# Replacements in a nanobody against a bacteriocin immunity protein

The target is a bacteriocin immunity protein from Lactobacillaceae.

Target sequence: MSIFKKNKKEELLKFKEEHPNLNDAEKNLILDTVKRINELKTSQDKEILAIIHSLRNLSIYGQLSKDGRILLKKLQRDQWLWGLLNSVVLHDGS

Starting nanobody, numbered sequentially along the chain: QVQLVETGGGLVQPGGSLRLSCTASGFTVGVNTMTWYRQAPGKQRELVAVIYPGGDGGNYTDSVRGRFTISRDNTKNMVYLQMNSLKPEDTAVYYCNVVFGNSWGQGTQVTVSS

Modelled complex:
């Protein structure tokens, strides 16, 4: 697989495994996201944007745990870096 | 307080159509990922359709693609599932969902029988 493809599904599941103190809403959000990636013909990038929106909404409702905030920050940083890398490498290399 | 109320279920013949509605309160539908699930007797709840924030169209499992359409009305804070060409295997209780703290409604029964 190309080095520019990210295995976001595996990354989410690994995060859930490593952070047992995630609350039920956060755990369900990860599992539902993985389920949609597996069962729907949609891109992982679209689902990553959706889970970022959902985590921000949990924060607005006071339901984002410390580990949930770590996940949110990680996903936002990874999405920014991936978008920047694709813009620099793929755009300039075309 | 987050609440989801599903309506529009009923008894219909194969090939028929139903439109399910999900009325949401306590949160804004338009900025959340909203999903429809269904659960047939003795089976686990399964994914049917999703609609993403930002006005994007929906996505579907293969078993309903081309027959079902998810949509929303942000002014009424509602999500819909238009179900066409219904089959007996679509018989289930249908639920809409949002991520906030076990935000399951009571569901609405759809029965498709010949």

All structures and outcomes here are computed predictions, and none has been checked by experiment.

## Trial 1: D56→S

What happens when the binder's D56, in CDR2, gives up its charge and becomes serine?

Result: The variant ranks about level with the starting design, which remains the parent, the design on which the next replacement is made. D56 only grazes target K46, whereas S56 makes a backbone hydrogen bond to it. The new bond may be offset by the loss of a negative charge near the lysine.

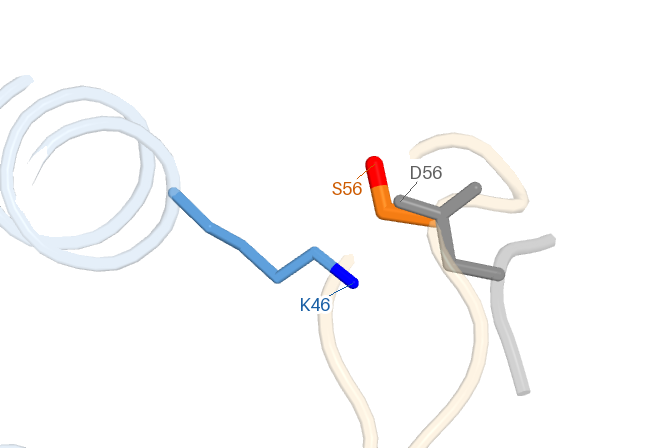
D56→S beside target K46, with the old side chain in gray, the new one in orange and the target in blue. Dashes in these pictures mark polar contacts in a single prediction; the description keeps to bonds found in a majority of the models.

## Trial 2: N59→S

How does the design fare when N59 in CDR2 is shortened to serine?

Result: It ranks better and becomes the parent. N59 brushes target L40, K41 and T42, while S59 forms a hydrogen bond to T42. A compact side chain that still reaches the target seems to suit this spot, where a helix gives way to a loop.

The wider interface shifts too. Binder Y52 gains contact with target T42, binder V99 moves from target L29 to R36, and binder F100 reaches target S54. Binder V31 loses its backbone hydrogen bond to target N57, and binder P53 leaves target H53. The gain may therefore owe as much to this resettling as to the new bond.

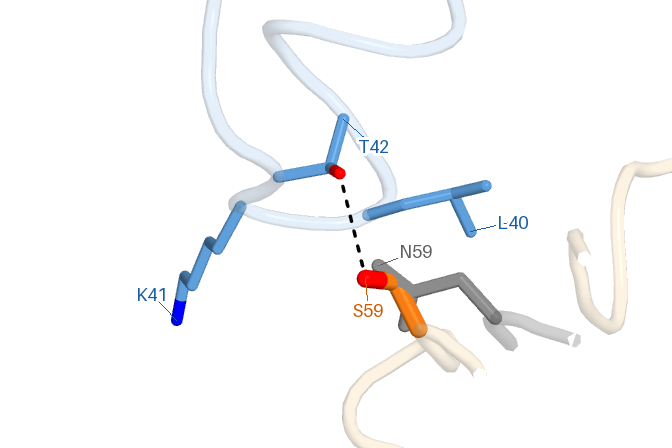
N59→S with target L40, K41 and T42.

## Trial 3: G30→N

What follows from giving G30 in CDR1 an asparagine side chain?

Result: Predicted binding is weaker, so G30 stays. Neither residue has a lasting contact with the target, so contacts do not explain the drop. Glycine may allow a loop shape that asparagine holds less easily.

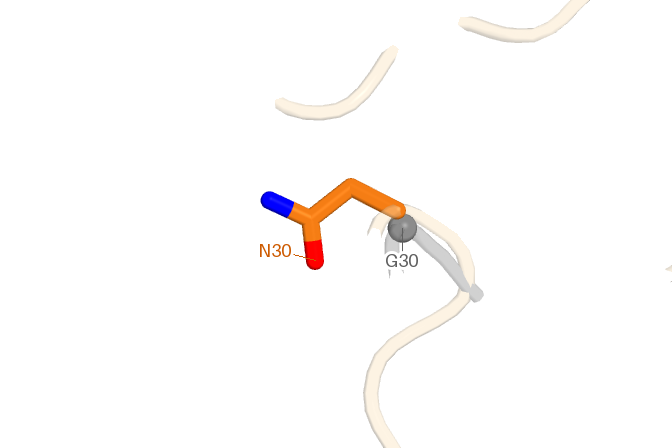
G30→N, with no target residue near enough to be drawn.

## Trial 4: F100→E

Does it matter if the aromatic F100 in CDR3 becomes a charged glutamate?

Result: Predicted affinity is about the same, and the parent is kept. F100 rests against target S54 and N57, which E100 hardly reaches. Those ring contacts appear to add little in this parent, and the polar neighbours may make a charge tolerable.

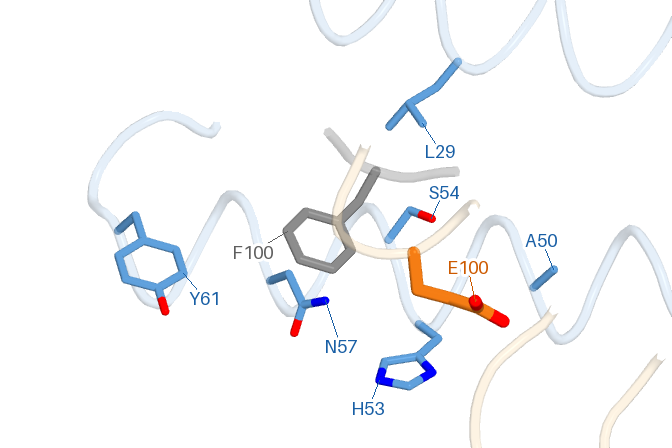
F100→E among target L29, A50, H53, S54, N57 and Y61.

## Trial 5: T35→F

What does a bulky phenylalanine do in place of T35 in CDR1?

Result: The variant scores on a par with the parent and is not carried forward. T35 lies just within reach of target R36. With F35 the nanobody is modelled in a different pose, its new ring against target W82 and G83. The tie thus compares different arrangements and does not show that a ring fits the original one.

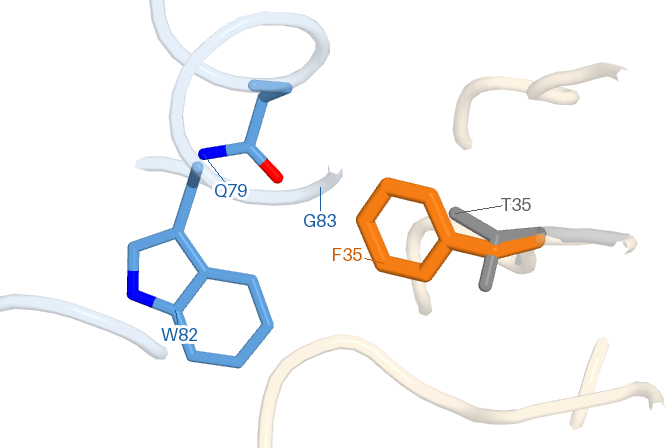
T35→F with target Q79, W82 and G83, the old binder laid onto the new pose.

## Trial 6: N32→T

How does threonine compare with asparagine at position 32 of CDR1?

Result: It scores below the parent, which keeps N32. In the parent, N32 hydrogen-bonds to target H53, whereas T32 merely skims target N57. Threonine's shorter polar reach probably cannot supply the same bond.

Binder Y52, V99 and F100 also lose the contacts they gained in trial 2. Meanwhile, binder P53 and V99 return to target H53 and L29 respectively, and binder S59 leans on target L40.

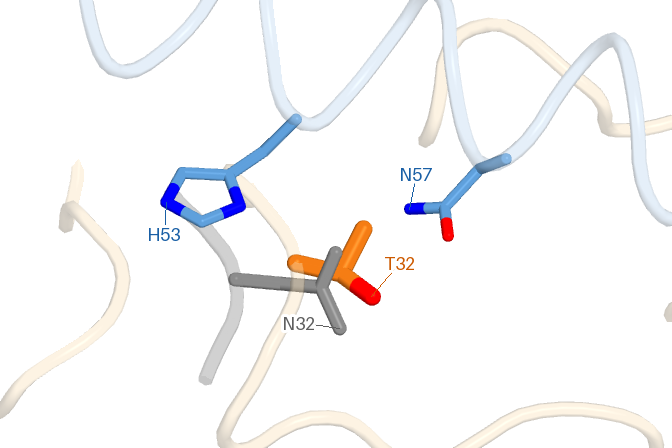
N32→T beside target H53 and N57.

## Trial 7: V31→N

What is the effect of turning the nonpolar V31 in CDR1 into asparagine?

Result: Predicted binding is far weaker, and the replacement is dropped. V31 makes a backbone hydrogen bond to target H53, while N31 makes one to target N57. Contacts elsewhere shift just as in trial 6. Valine branches close to the backbone and may help set the loop's shape, though the contacts alone do not explain why this loss is so much larger.

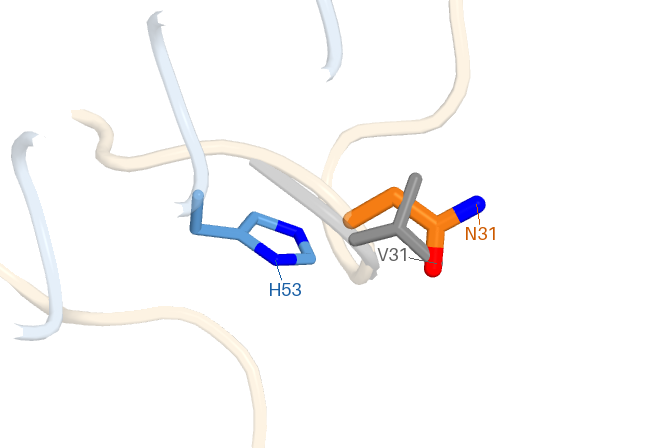
V31→N near target H53, the old binder laid onto the new pose.

## Trial 8: Y52→H

How does the design respond when Y52 in CDR2 becomes histidine?

Result: It ranks worse, leaving the parent in place. Y52 lies against target T42, K46, E47 and A50, with hydrogen bonds to T42 and E47. H52 still bonds to E47 and touches K46 and A50, but exchanges T42 for target R36.

In CDR3, V99 loses target R36 and F100 loses target S54 and N57. New contacts from binder V31, P53 and S59 evidently do not compensate. The smaller, more polar ring probably fills this site less well.

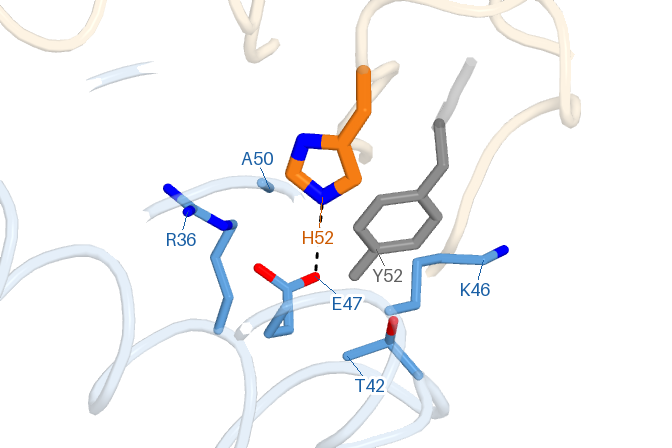
Y52→H with target R36, T42, K46, E47 and A50.

## Trial 9: Y52→F

What if the same tyrosine becomes phenylalanine, which lacks the hydroxyl?

Result: Predicted affinity is higher, and F52 joins S59 in the new parent. The ring keeps its contacts with target T42, K46, E47 and A50 but loses the hydrogen bonds. Also gone are the bond from binder S59 to target T42, the contact of binder T61 with target L40, and the salt bridge from binder D62 to target K41.

These losses do not themselves explain a gain. Plausibly the site prefers a nonpolar ring, since alanine, threonine's methyl group and the carbon stems of lysine and glutamate all offer hydrophobic surface. A hydroxyl must shed water to sit there, and its bonds may not repay that cost.

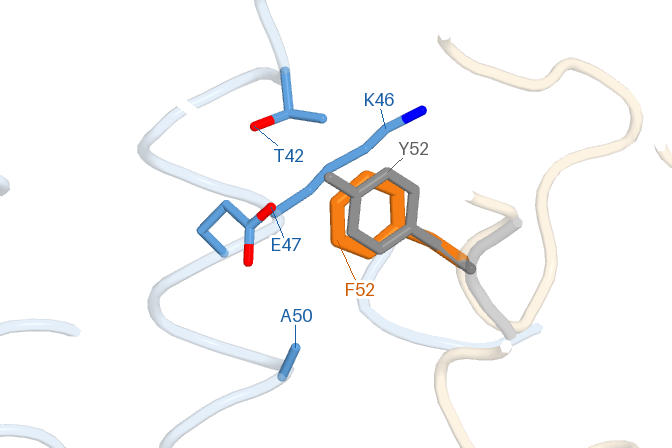
Y52→F against target T42, K46, E47 and A50.

## Trial 10: F52→N

How does a small amide, asparagine, perform at binder position 52?

Result: It scores far below the parent and is discarded. F52 spans target T42, K46, E47 and A50, but with N52 the nanobody cannot be placed reliably on the target. No new contacts can be read, though the loss of a broad nonpolar surface is a likely cause.

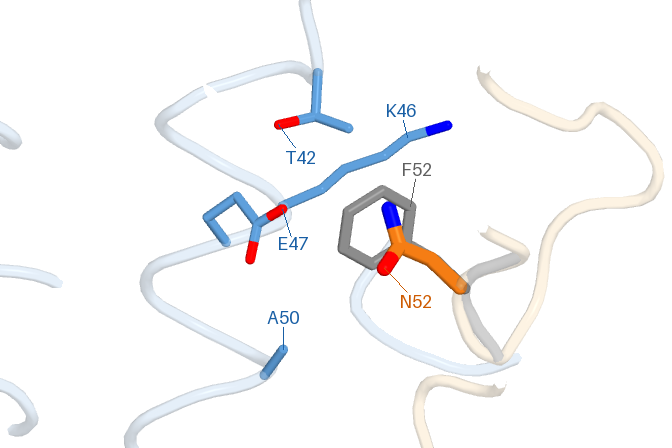
F52→N laid onto the parent's pose, with target T42, K46, E47 and A50.

## Trial 11: S59→G

What comes of trimming S59 in CDR2 to glycine?

Result: The variant ranks far worse, so S59 stays. In the current parent, serine sits against target L40, while the glycine variant has no dependable predicted pose. Removing the side chain may both cost that contact and loosen the backbone. Since serine also outranks asparagine, the position seems to favor a small side chain over either a longer one or none.

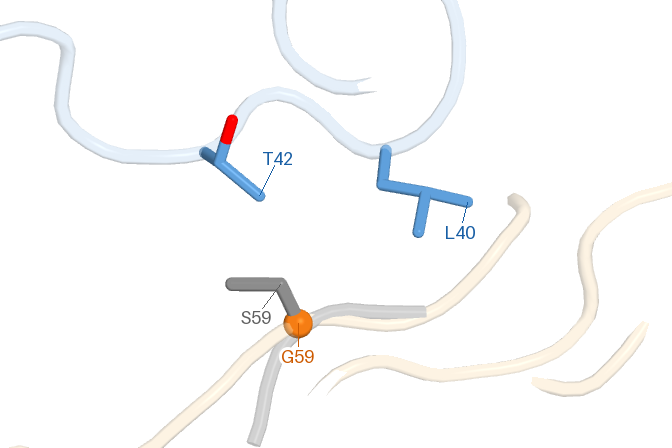
S59→G laid onto the parent's pose, with target L40 and T42.

## Trial 12: F52→L

Where does leucine, another hydrophobic residue, rank at binder position 52?

Result: Predicted affinity is far lower, and F52 is retained. The ring's fit against target T42, K46, E47 and A50 gives way to an uncertain placement of the whole binder. Hydrophobicity alone appears insufficient. Taken together, the variants at this position point to a flat, six-membered aromatic ring, preferably without a polar group.

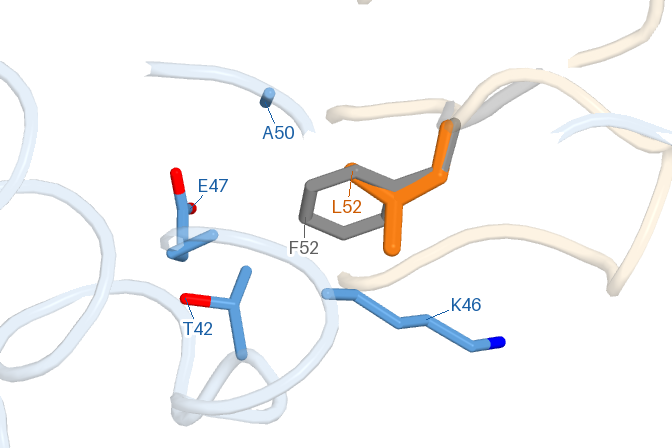
F52→L laid onto the parent's pose, with target T42, K46, E47 and A50.

## Trial 13: T35→E

What happens when T35 in CDR1 becomes a negatively charged glutamate?

Result: The design ranks worse and is set aside. Where T35 makes only glancing contact with target R36, E35 forms a salt bridge with it, but binder framework residue L47 loses target K35. The bridge may not cover the cost of partly burying a charge and disturbing nearby packing.

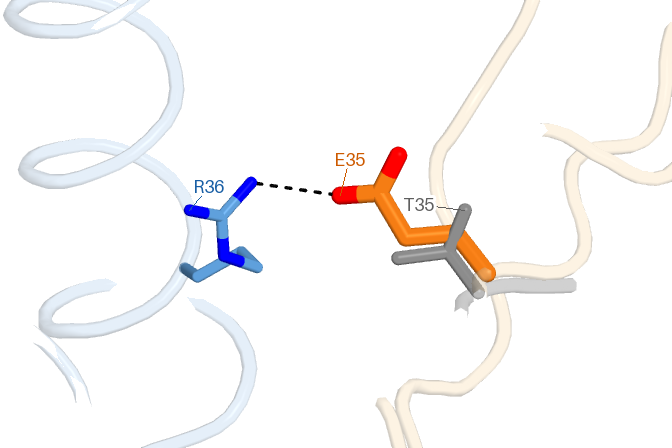
T35→E beside target R36.

## Trial 14: F100→W

How does the design fare when F100 in CDR3 is enlarged to tryptophan?

Result: Predicted binding is stronger, and W100 is carried into the parent. Both rings lie against target S54, N57 and Y61, so no new partner accounts for the gain. The larger indole may cover the same patch more fully. That would fit trial 4, where phenylalanine, in an earlier parent, offers no clear advantage over glutamate.

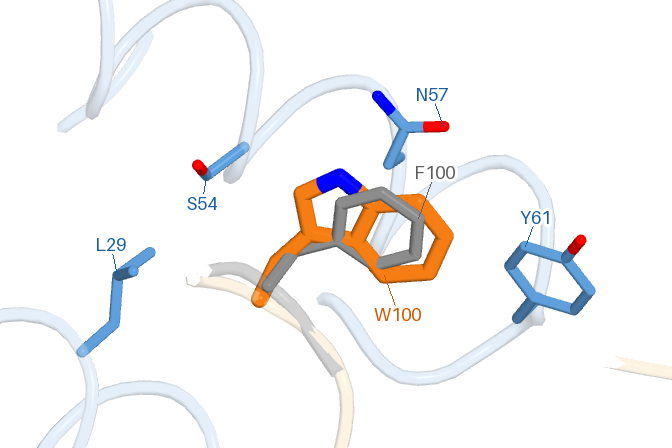
F100→W with target L29, S54, N57 and Y61.

## Trial 15: N102→S

What is the effect of serine in place of N102 in CDR3?

Result: The ranking is essentially unchanged, and the parent keeps N102. Neither side chain engages the target consistently, which probably explains why one small polar residue can stand in for the other.

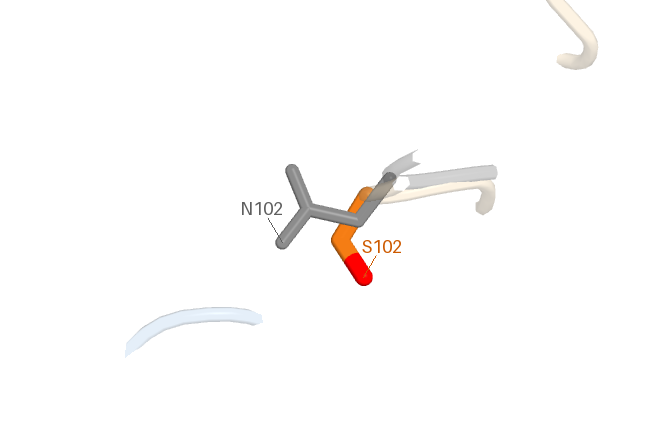
N102→S, with no target residue close enough to show.

## Trial 16: V31→T

How does threonine compare with valine at position 31 of CDR1?

Result: The two score about equally, so V31 remains. Both make the backbone hydrogen bond to target H53. Threonine is polar like asparagine but branched like valine, so the contrast with trial 7 suggests that shape matters more here than polarity.

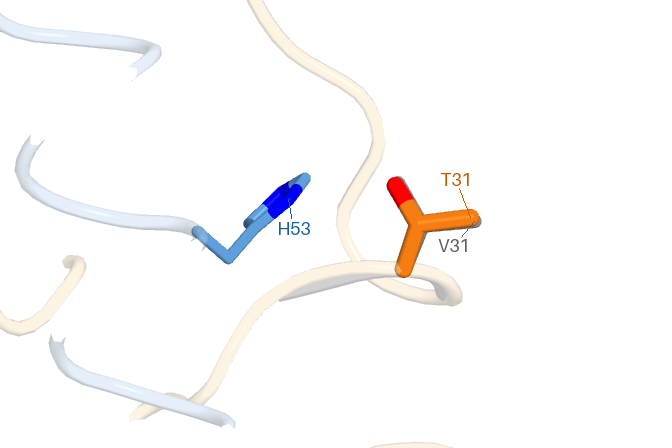
V31→T beside target H53.

## Trial 17: T28→I

What follows when T28 in CDR1 becomes the more hydrophobic isoleucine?

Result: Predicted affinity holds about steady, and the parent is unchanged. Neither residue keeps up any contact with the target, so the added nonpolar surface presumably has nothing there to cover.

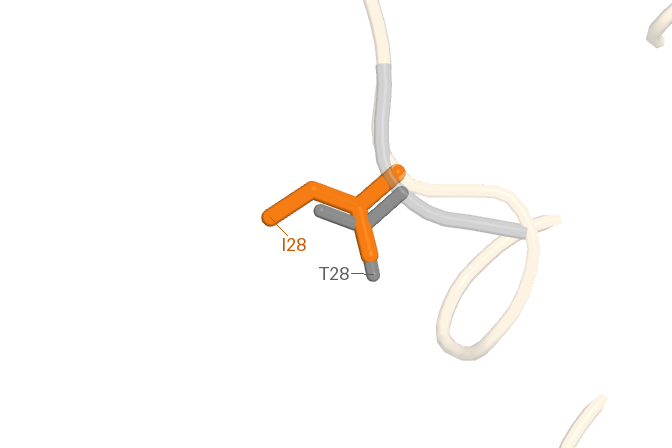
T28→I, with no target residue within drawing range.

## Trial 18: V50→I

What does an extra carbon do when V50 in CDR2 becomes isoleucine?

Result: The variant scores below the parent, and V50 is kept. Both side chains nestle against target R36 and L40, but with I50, binder L47 loses its contact with target E39. Valine may already fill the space, so that extra bulk disturbs its neighbour.

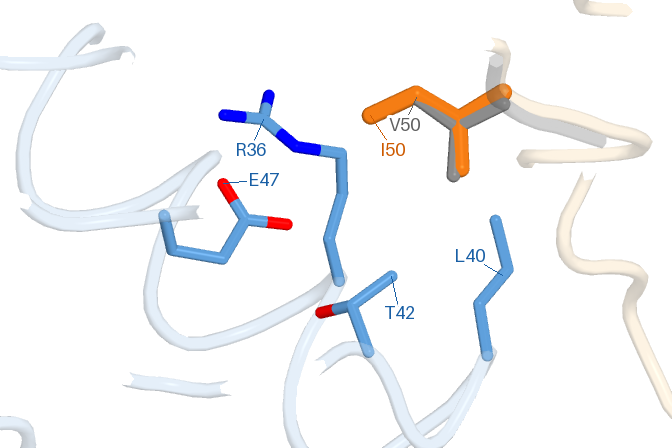
V50→I with target R36, L40, T42 and E47.

## The design with N59→S/Y52→F/F100→W

The best design overall carries N59→S/Y52→F/F100→W. It ranks far better than the start, and its interface is predicted with confidence.

Final sequence: QVQLVETGGGLVQPGGSLRLSCTASGFTVGVNTMTWYRQAPGKQRELVAVIFPGGDGGSYTDSVRGRFTISRDNTKNMVYLQMNSLKPEDTAVYYCNVVWGNSWGQGTQVTVSS

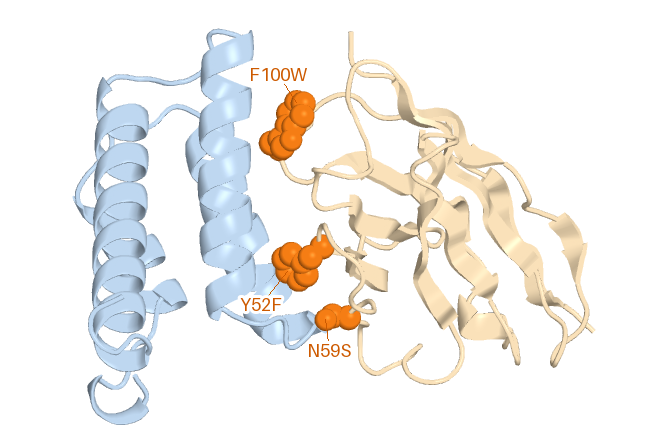
The final complex, with the target in pale blue, the binder in pale orange and the side chains of N59→S/Y52→F/F100→W as orange spheres.

## What this target wants from a binder

The predictions favor aromatic rings at binder positions 52 and 100. Phenylalanine is preferred at 52, against target T42, K46, E47 and A50, and tryptophan at 100, over target S54, N57 and Y61.

Around target R36 and L40, they favor closely fitted side chains of modest size: valine at binder position 50 and serine at 59. Binder L47 covers target K35, R36, E39 and L40, and binder V99 also meets R36, though neither is varied here. In CDR1, the preferred residues are glycine at 30, valine or threonine at 31 and asparagine at 32, with positions 31 and 32 hydrogen-bonding to target H53. Binder D56 forms a salt bridge with target K46 in the final model, although serine does about as well there in the starting design.

The replacements most worth avoiding in the binder are leucine or asparagine at 52, glycine at 59 and asparagine at 31. Histidine at 52, isoleucine at 50, glutamate at 35, threonine at 32 and asparagine at 30 also lower predicted affinity. An added hydrogen bond or salt bridge does not reliably help, and the predictions appear to reward a close fit in shape more consistently.